The target was a lipoprotein from Halobacillus.

Target sequence: MKGWSITAFLALLLLCSCSNQERYIYEGDSEHWHGELEVNVTEKETTKDFALLFNGDVEELEEAGYVEYEYEMNTSTGNGEITLKHTPENGTFTHHSGSNSTMFNSDQTIRVTVEWGENKEEFVLKK

Starting antibody Fv, with its heavy chain (HC) and light chain (LC) each numbered sequentially: VH: EVQLQQSGPELVKPGASVKVSCKASGYLSSFDFMYWVKQNHGESLEWIAYIIAYNGKAFYNQKFQGKATVTLDKSSSTAFMHLNSLTSEDSAVYYCARLRFNYFFWGQGTLVTVSA VL: QAVVTQESALTTSPGETVTLTCRSSTGAVTESDGPNWVQEKPDHLFSGLIGVANNRVPGVPARFSGSLTGDKAVLTITGAQTEDEAIYFCALVYKRQRVFGGGTKLTVL

The two are predicted to dock like this:
Amino acid sequence: MKGWSITAFLALLLLCSCSNQERYIYEGDSEHWHGELEVNVTEKETTKDFALLFNGDVEELEEAGYVEYEYEMNTSTGNGEITLKHTPENGTFTHHSGSNSTMFNSDQTIRVTVEWGENKEEFVLKK
Amino acid sequence: EVQLQQSGPELVKPGASVKVSCKASGYLSSFDFMYWVKQNHGESLEWIAYIIAYNGKAFYNQKFQGKATVTLDKSSSTAFMHLNSLTSEDSAVYYCARLRFNYFFWGQGTLVTVSA
Amino acid sequence: QAVVTQESALTTSPGETVTLTCRSSTGAVTESDGPNWVQEKPDHLFSGLIGVANNRVPGVPARFSGSLTGDKAVLTITGAQTEDEAIYFCALVYKRQRVFGGGTKLTVL
Repeated sequence: MKGWSITAFLALLLLCSCSNQERYIYEGDSEHWHGELEVNVTEKETTKDFALLFNGDVEELEEAGYVEYEYEMNTSTGNGEITLKHTPENGTFTHHSGSNSTMFNSDQTIRVTVEWGENKEEFVLKK
Repeated sequence: EVQLQQSGPELVKPGASVKVSCKASGYLSSFDFMYWVKQNHGESLEWIAYIIAYNGKAFYNQKFQGKATVTLDKSSSTAFMHLNSLTSEDSAVYYCARLRFNYFFWGQGTLVTVSA
Repeated sequence: QAVVTQESALTTSPGETVTLTCRSSTGAVTESDGPNWVQEKPDHLFSGLIGVANNRVPGVPARFSGSLTGDKAVLTITGAQTEDEAIYFCALVYKRQRVFGGGTKLTVL
């Protein structure tokens, strides 16, 4: 330690900090849905991966013909609408987004709304 | 980052069974799906089955119904595929592939050789 | 039942943009078909490239992109490099099964 120059030590520290990542996972359930949001924060970007799994009979999704969803966070939202040609292989719907922001407040809850056919459910994802 | 480590190659005789393992790094979440894929001699790929980490429910390609059985041990983050009544047509490389949200991450493959 | 069709082989040069296509025998490819793309390099080394929502897998170079164009899924390599020489598979969902195409062998000369 004392044999190392301060300059070499600082350079090593800078290299080690270049790829830091933080990962946050939020989960929650409604009567028919399980939801998860994974947020990855790096020094360059924040990415969000949202997923919904239908707990009921997949034939109900086929009869509805579509699924609409929205998730809301304090500073951003995500949404999707899928017109079903075939039942998804595992009853799962996903959404990905990213931003150049590296600021993310992990102390929040996510509100989810899902509509399919004449049904609507709302629930919350928490850490 | 997600890494998958599969068990080593198997050399077995016709009529035998094998069990291939696939250990995921880290913990499996609710939205991890473990797929099993066969790569045939002609380089074609066939999915065999998948299992959902959230509820342990497995779904099979009809072609492999009765041939393959997949299970998941969440406490060890390890998926298993059991192949029974092996014939030379089962000789192939078998892959696990972890679907996490929208992304597939592949294991290194397990060579199964069925030879008299 | 469903057949997923890809070009058997394509040749490109370094720096060129190349497109690979993925068609379904059951109709136009949509988001509900969950198209994904996988690269196979020598010694059976498989790596995911494009996920089921046409998003690039984390760590995959930006020159790779996926899209839905017309009636097919498309993988685009913008500015191909010699290390992109590989076999590329697409897969689509049909009746709760993920069906693979035959793969496209890309040669970069």

All structures and effects on binding were predicted by computation rather than measured by experiment.

## Candidate 1: LC D33E

LC D33E lengthened an acidic CDR-L1 residue that only grazed target H86. The predicted effect was neutral for binding, and the starting design remained the parent. The glutamate formed a hydrogen bond to H86, but any benefit may have been offset by the cost of ordering a more flexible side chain.

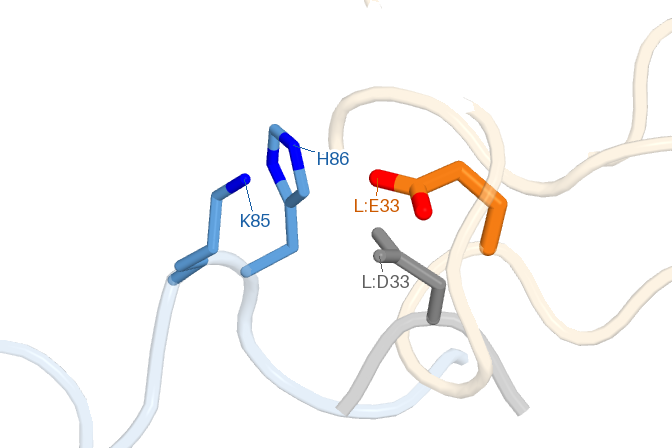
LC D33E, with the old side chain in gray, the new one in orange, and target K85 and H86 in blue. In every panel, a dashed line is a polar contact in that particular model; some don't hold up in repeat predictions, and the text doesn't count them.

## Candidate 2: HC S29N

The change HC S29N was made in CDR-H1, where the serine had marginal contact with target E36. The computed outcome was essentially no change in binding, so the parent was kept. The asparagine brushed target I25 instead, apparently trading one minor contact for another.

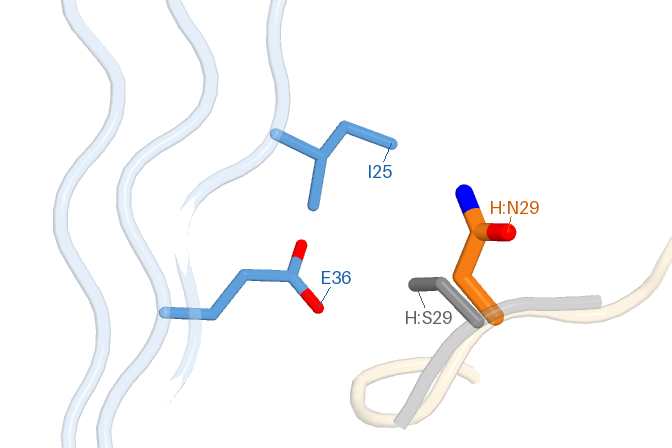
HC S29N beside target I25 and E36.

## Candidate 3: LC S32Q

LC S32Q extended a CDR-L1 serine that lightly touched target I82, T83, K85 and H86. Under this variant, interaction with the target was predicted to be largely unaffected, and the serine stayed. The glutamine hydrogen-bonded to the T83 backbone and lay against K85 and H86. As at LC position 33, a new polar contact with this region may merely have replaced bonds to water.

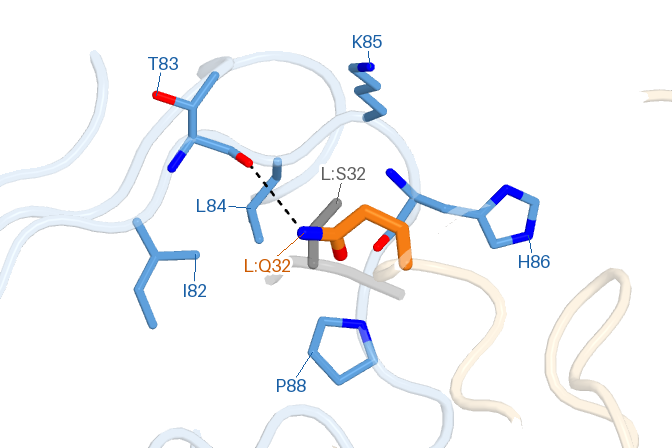
LC S32Q with target I82, T83, L84, K85, H86 and P88.

## Candidate 4: HC F33P

HC F33P replaced a CDR-H1 phenylalanine that rested against target N90. Following this change, the complex showed impaired predicted binding, and the parent was retained. The candidate could not be placed reliably on the target, so its contacts offered no explanation. Loss of the aromatic ring and proline's restriction of the backbone were both plausible causes.

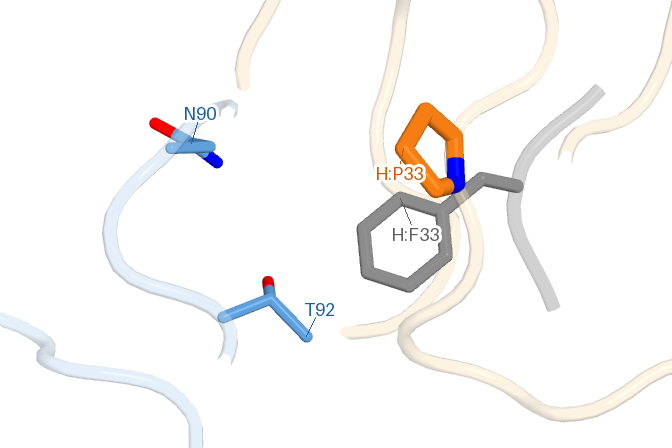
HC F33P near target N90 and T92.

## Candidate 5: LC Q97L

LC Q97L altered a CDR-L3 glutamine that had no persistent contact with the target. Here, predicted binding got better, and the candidate became the parent.

The leucine had no stable target contact either. Elsewhere, HC Y27 settled against target R23 and I25, and HC F33 moved from target N90 to T92, while HC Y50 lost its packing against target N90 and LC V93 against target E89. The effect was presumably indirect, and the contacts did not reveal its cause.

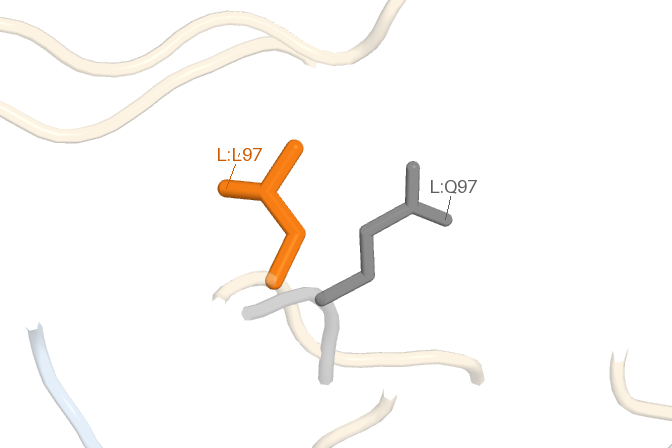
LC Q97L, with no target residue near enough to be drawn.

## Candidate 6: LC A53K

LC A53K put a long, charged side chain in CDR-L2, where alanine had just reached target T94. The modelled effect was unfavorable for binding, and the change was dropped.

The lysine lay against T94 and hydrogen-bonded to its backbone. However, the HC Y27 and F33 contacts that had arrived with LC Q97L disappeared, and HC F33 and Y50 returned to target N90. Accommodating the lysine may have undone the parent's better fit.

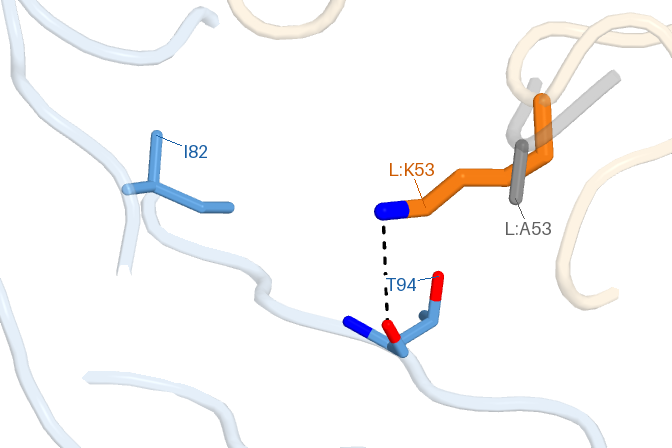
LC A53K beside target I82 and T94.

## Candidate 7: HC F31L

The change HC F31L was made in CDR-H1, where phenylalanine covered target H34, E36, A51, L52, L53 and T92. The outcome for predicted binding was an improvement, and the change was carried forward with LC Q97L.

Leucine kept the contacts with H34, E36, A51 and L53. HC F33 and Y50 regained target N90, and Y50 bonded to the backbone of target E89, although HC F59 lost contact with N90 and HC L99 with E89. A smaller hydrophobic side chain probably sat more comfortably on these target strands.

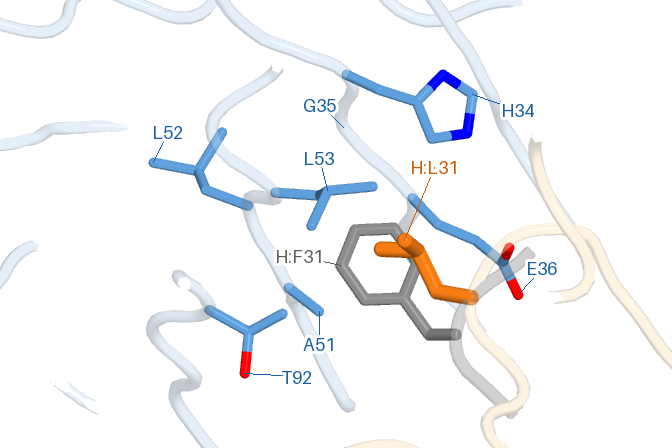
HC F31L against target H34, G35, E36, A51, L52, L53 and T92.

## Candidate 8: HC R100N

HC R100N removed a CDR-H3 arginine that formed a salt bridge with target E38 but also lay near the like charge of target R23. Under this variant, interaction with the target was expected to be disfavored, so the arginine stayed. The shorter, neutral asparagine made no lasting target contact, suggesting that the salt bridge had outweighed any repulsion.

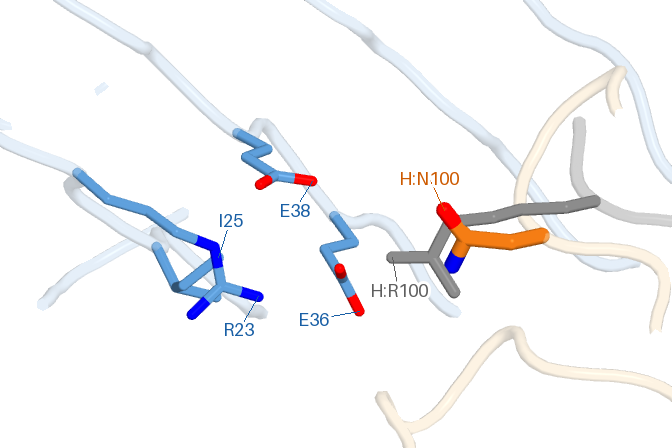
HC R100N with target R23, I25, E36 and E38.

## Candidate 9: HC F101G

HC F101G deleted a CDR-H3 side chain that lay across target E38, D49, F50 and A51. Following this change, the complex showed severely impaired predicted binding, and the parent was kept.

Glycine only skimmed target T94. Salt bridges from HC R100 to target E38 and from LC R96 to target E59 were also lost. The ring probably both covered the strand surface and steadied the antibody, whereas glycine would leave a gap and a looser loop.

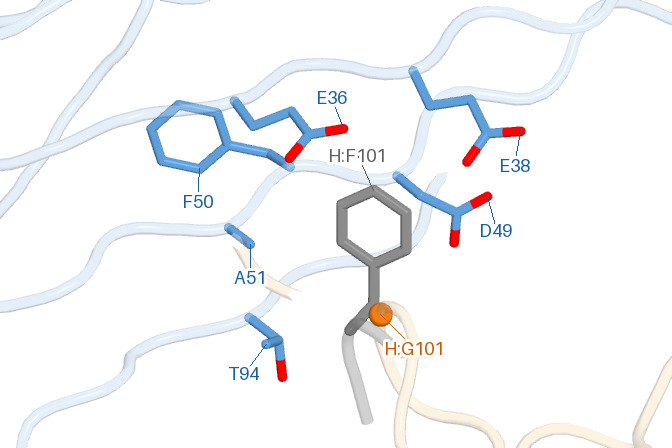
HC F101G with target E36, E38, D49, F50, A51 and T94.

## Candidate 10: HC L31Y

HC L31Y returned an aromatic ring to the CDR-H1 site where leucine touched target H34, E36, A51 and L53. With tyrosine, computed binding got worse, and leucine was retained.

Tyrosine kept only E36 and A51, while HC S30 lost its hydrogen bond to target E27 and HC Y50 its packing against target N90. Since leucine had outperformed both aromatic residues, the site appeared to prefer a compact nonpolar group.

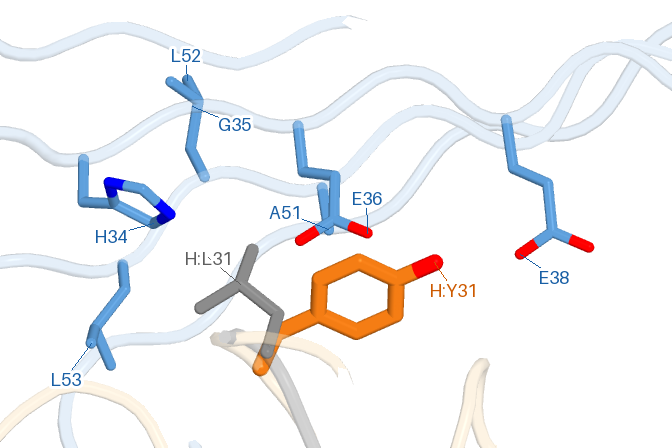
HC L31Y against target H34, G35, E36, E38, A51, L52 and L53.

## Candidate 11: LC R98L

LC R98L replaced a CDR-L3 arginine that formed a salt bridge with target E89. The predicted effect was strongly unfavorable for binding, and the change was discarded.

Leucine found no steady partner, and the antibody shifted on the target. LC K95 gained bonds to target E62 and N90, and LC R96 to the backbone of target F54, but HC L31 left target L53 and HC F33 left target N90 and T92. The bridge to E89 therefore seemed to help orient the whole Fv.

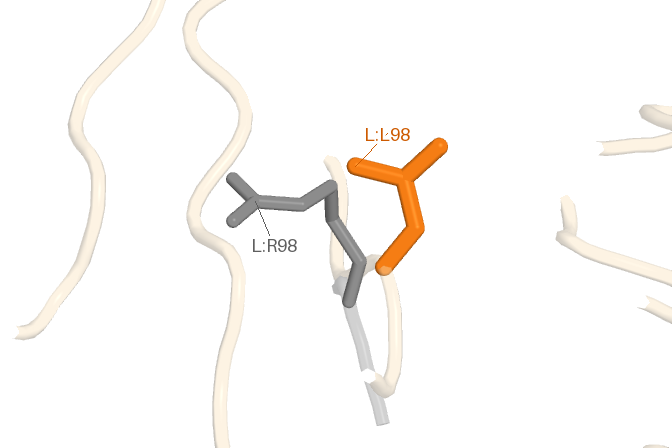
LC R98L, with the old binder superimposed on the new pose and no target residue near enough to be drawn.

## Candidate 12: HC S30F

The change HC S30F was made at a CDR-H1 serine that hydrogen-bonded to target E27, H34 and E36 and rested against H34. The modelled outcome for binding was a decline, leaving the parent in place.

Phenylalanine lay over target E27, H34, G35 and E36 without those hydrogen bonds. HC L31 lost contact with H34, although HC F101 gained E36. This polar patch probably suited a small hydroxyl better than a bulky ring.

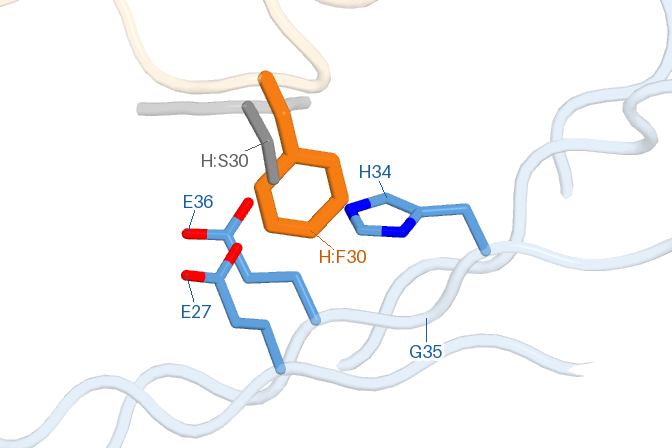
HC S30F beside target E27, H34, G35 and E36.

## Candidate 13: HC N102Q

HC N102Q added a methylene to a CDR-H3 asparagine that touched and hydrogen-bonded to target T94. Under this variant, interaction with the target was predicted to be greatly favored, and the candidate became the parent.

Glutamine stayed against T94 but lost the hydrogen bond. The gains lay elsewhere: HC Y54 hydrogen-bonded to target N55, HC F101 reached target E36, and HC Y103 settled against target D49. The longer side chain may have allowed CDR-H3 to seat its aromatic residues better.

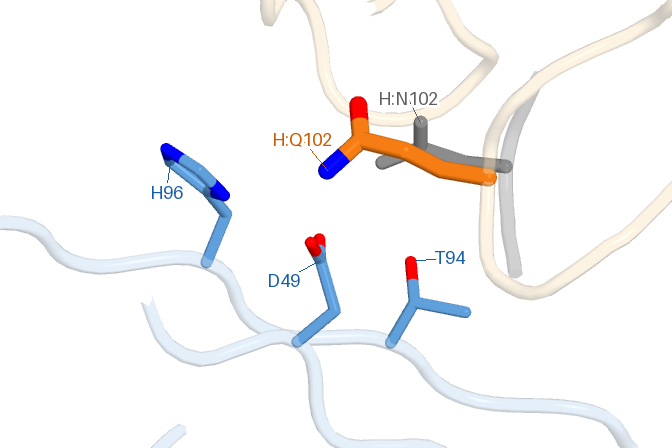
HC N102Q near target D49, T94 and H96.

## Candidate 14: HC Y103S

HC Y103S shortened a CDR-H3 residue that lay against target D49 and hydrogen-bonded to both D49 and target H96. Following this change, the complex showed much weaker predicted binding, and tyrosine was retained.

Serine made no stable target contact. HC Q102 gained a hydrogen bond to target T94, but HC Y54 lost its bond to target N55, and HC R100 and F101 lost their salt bridge and packing, respectively, with target E36. The ring was probably needed to carry the hydroxyl to the target and brace its neighbours.

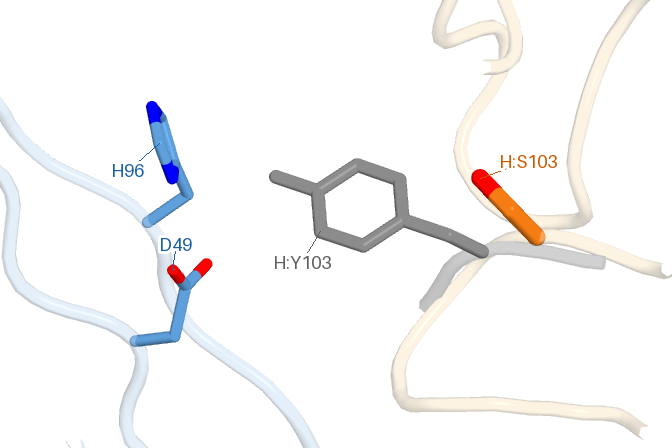
HC Y103S beside target D49 and H96.

The best design overall combined LC Q97L, HC F31L and HC N102Q. Its interface was modelled with confidence, and it was predicted to bind far better than the starting antibody.

Final sequence: VH: EVQLQQSGPELVKPGASVKVSCKASGYLSSLDFMYWVKQNHGESLEWIAYIIAYNGKAFYNQKFQGKATVTLDKSSSTAFMHLNSLTSEDSAVYYCARLRFQYFFWGQGTLVTVSA VL: QAVVTQESALTTSPGETVTLTCRSSTGAVTESDGPNWVQEKPDHLFSGLIGVANNRVPGVPARFSGSLTGDKAVLTITGAQTEDEAIYFCALVYKRLRVFGGGTKLTVL

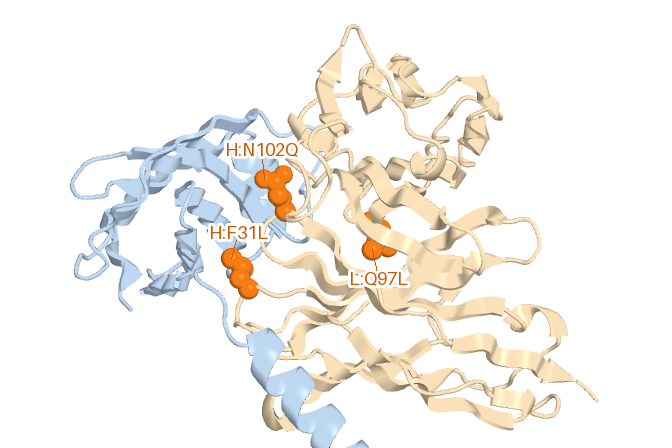
The final complex, with the target in pale blue, the binder in pale orange, and side chains that differ from the start as orange spheres.

Taken together, the predictions favored a binder that covered the target's strands and met its acidic residues with positive charge. The interface relied on aromatic HC F101 and Y103 around target D49, on HC R100 against target E36 and E38, and on LC R98 against target E89. Leucine was preferred to either aromatic residue at HC 31, glutamine to asparagine at HC 102, and, probably indirectly, leucine to glutamine at LC 97.

The predictions argued against removing those rings or charges, replacing the hydroxyl of HC S30 with a bulky hydrophobic group, or introducing proline at HC 33 or lysine at LC 53. Extra hydrogen bonds from CDR-L1 brought no clear gain, and none of the favored changes added a hydrogen bond of its own. Their advantage appeared to lie in how the surrounding loops fitted the target.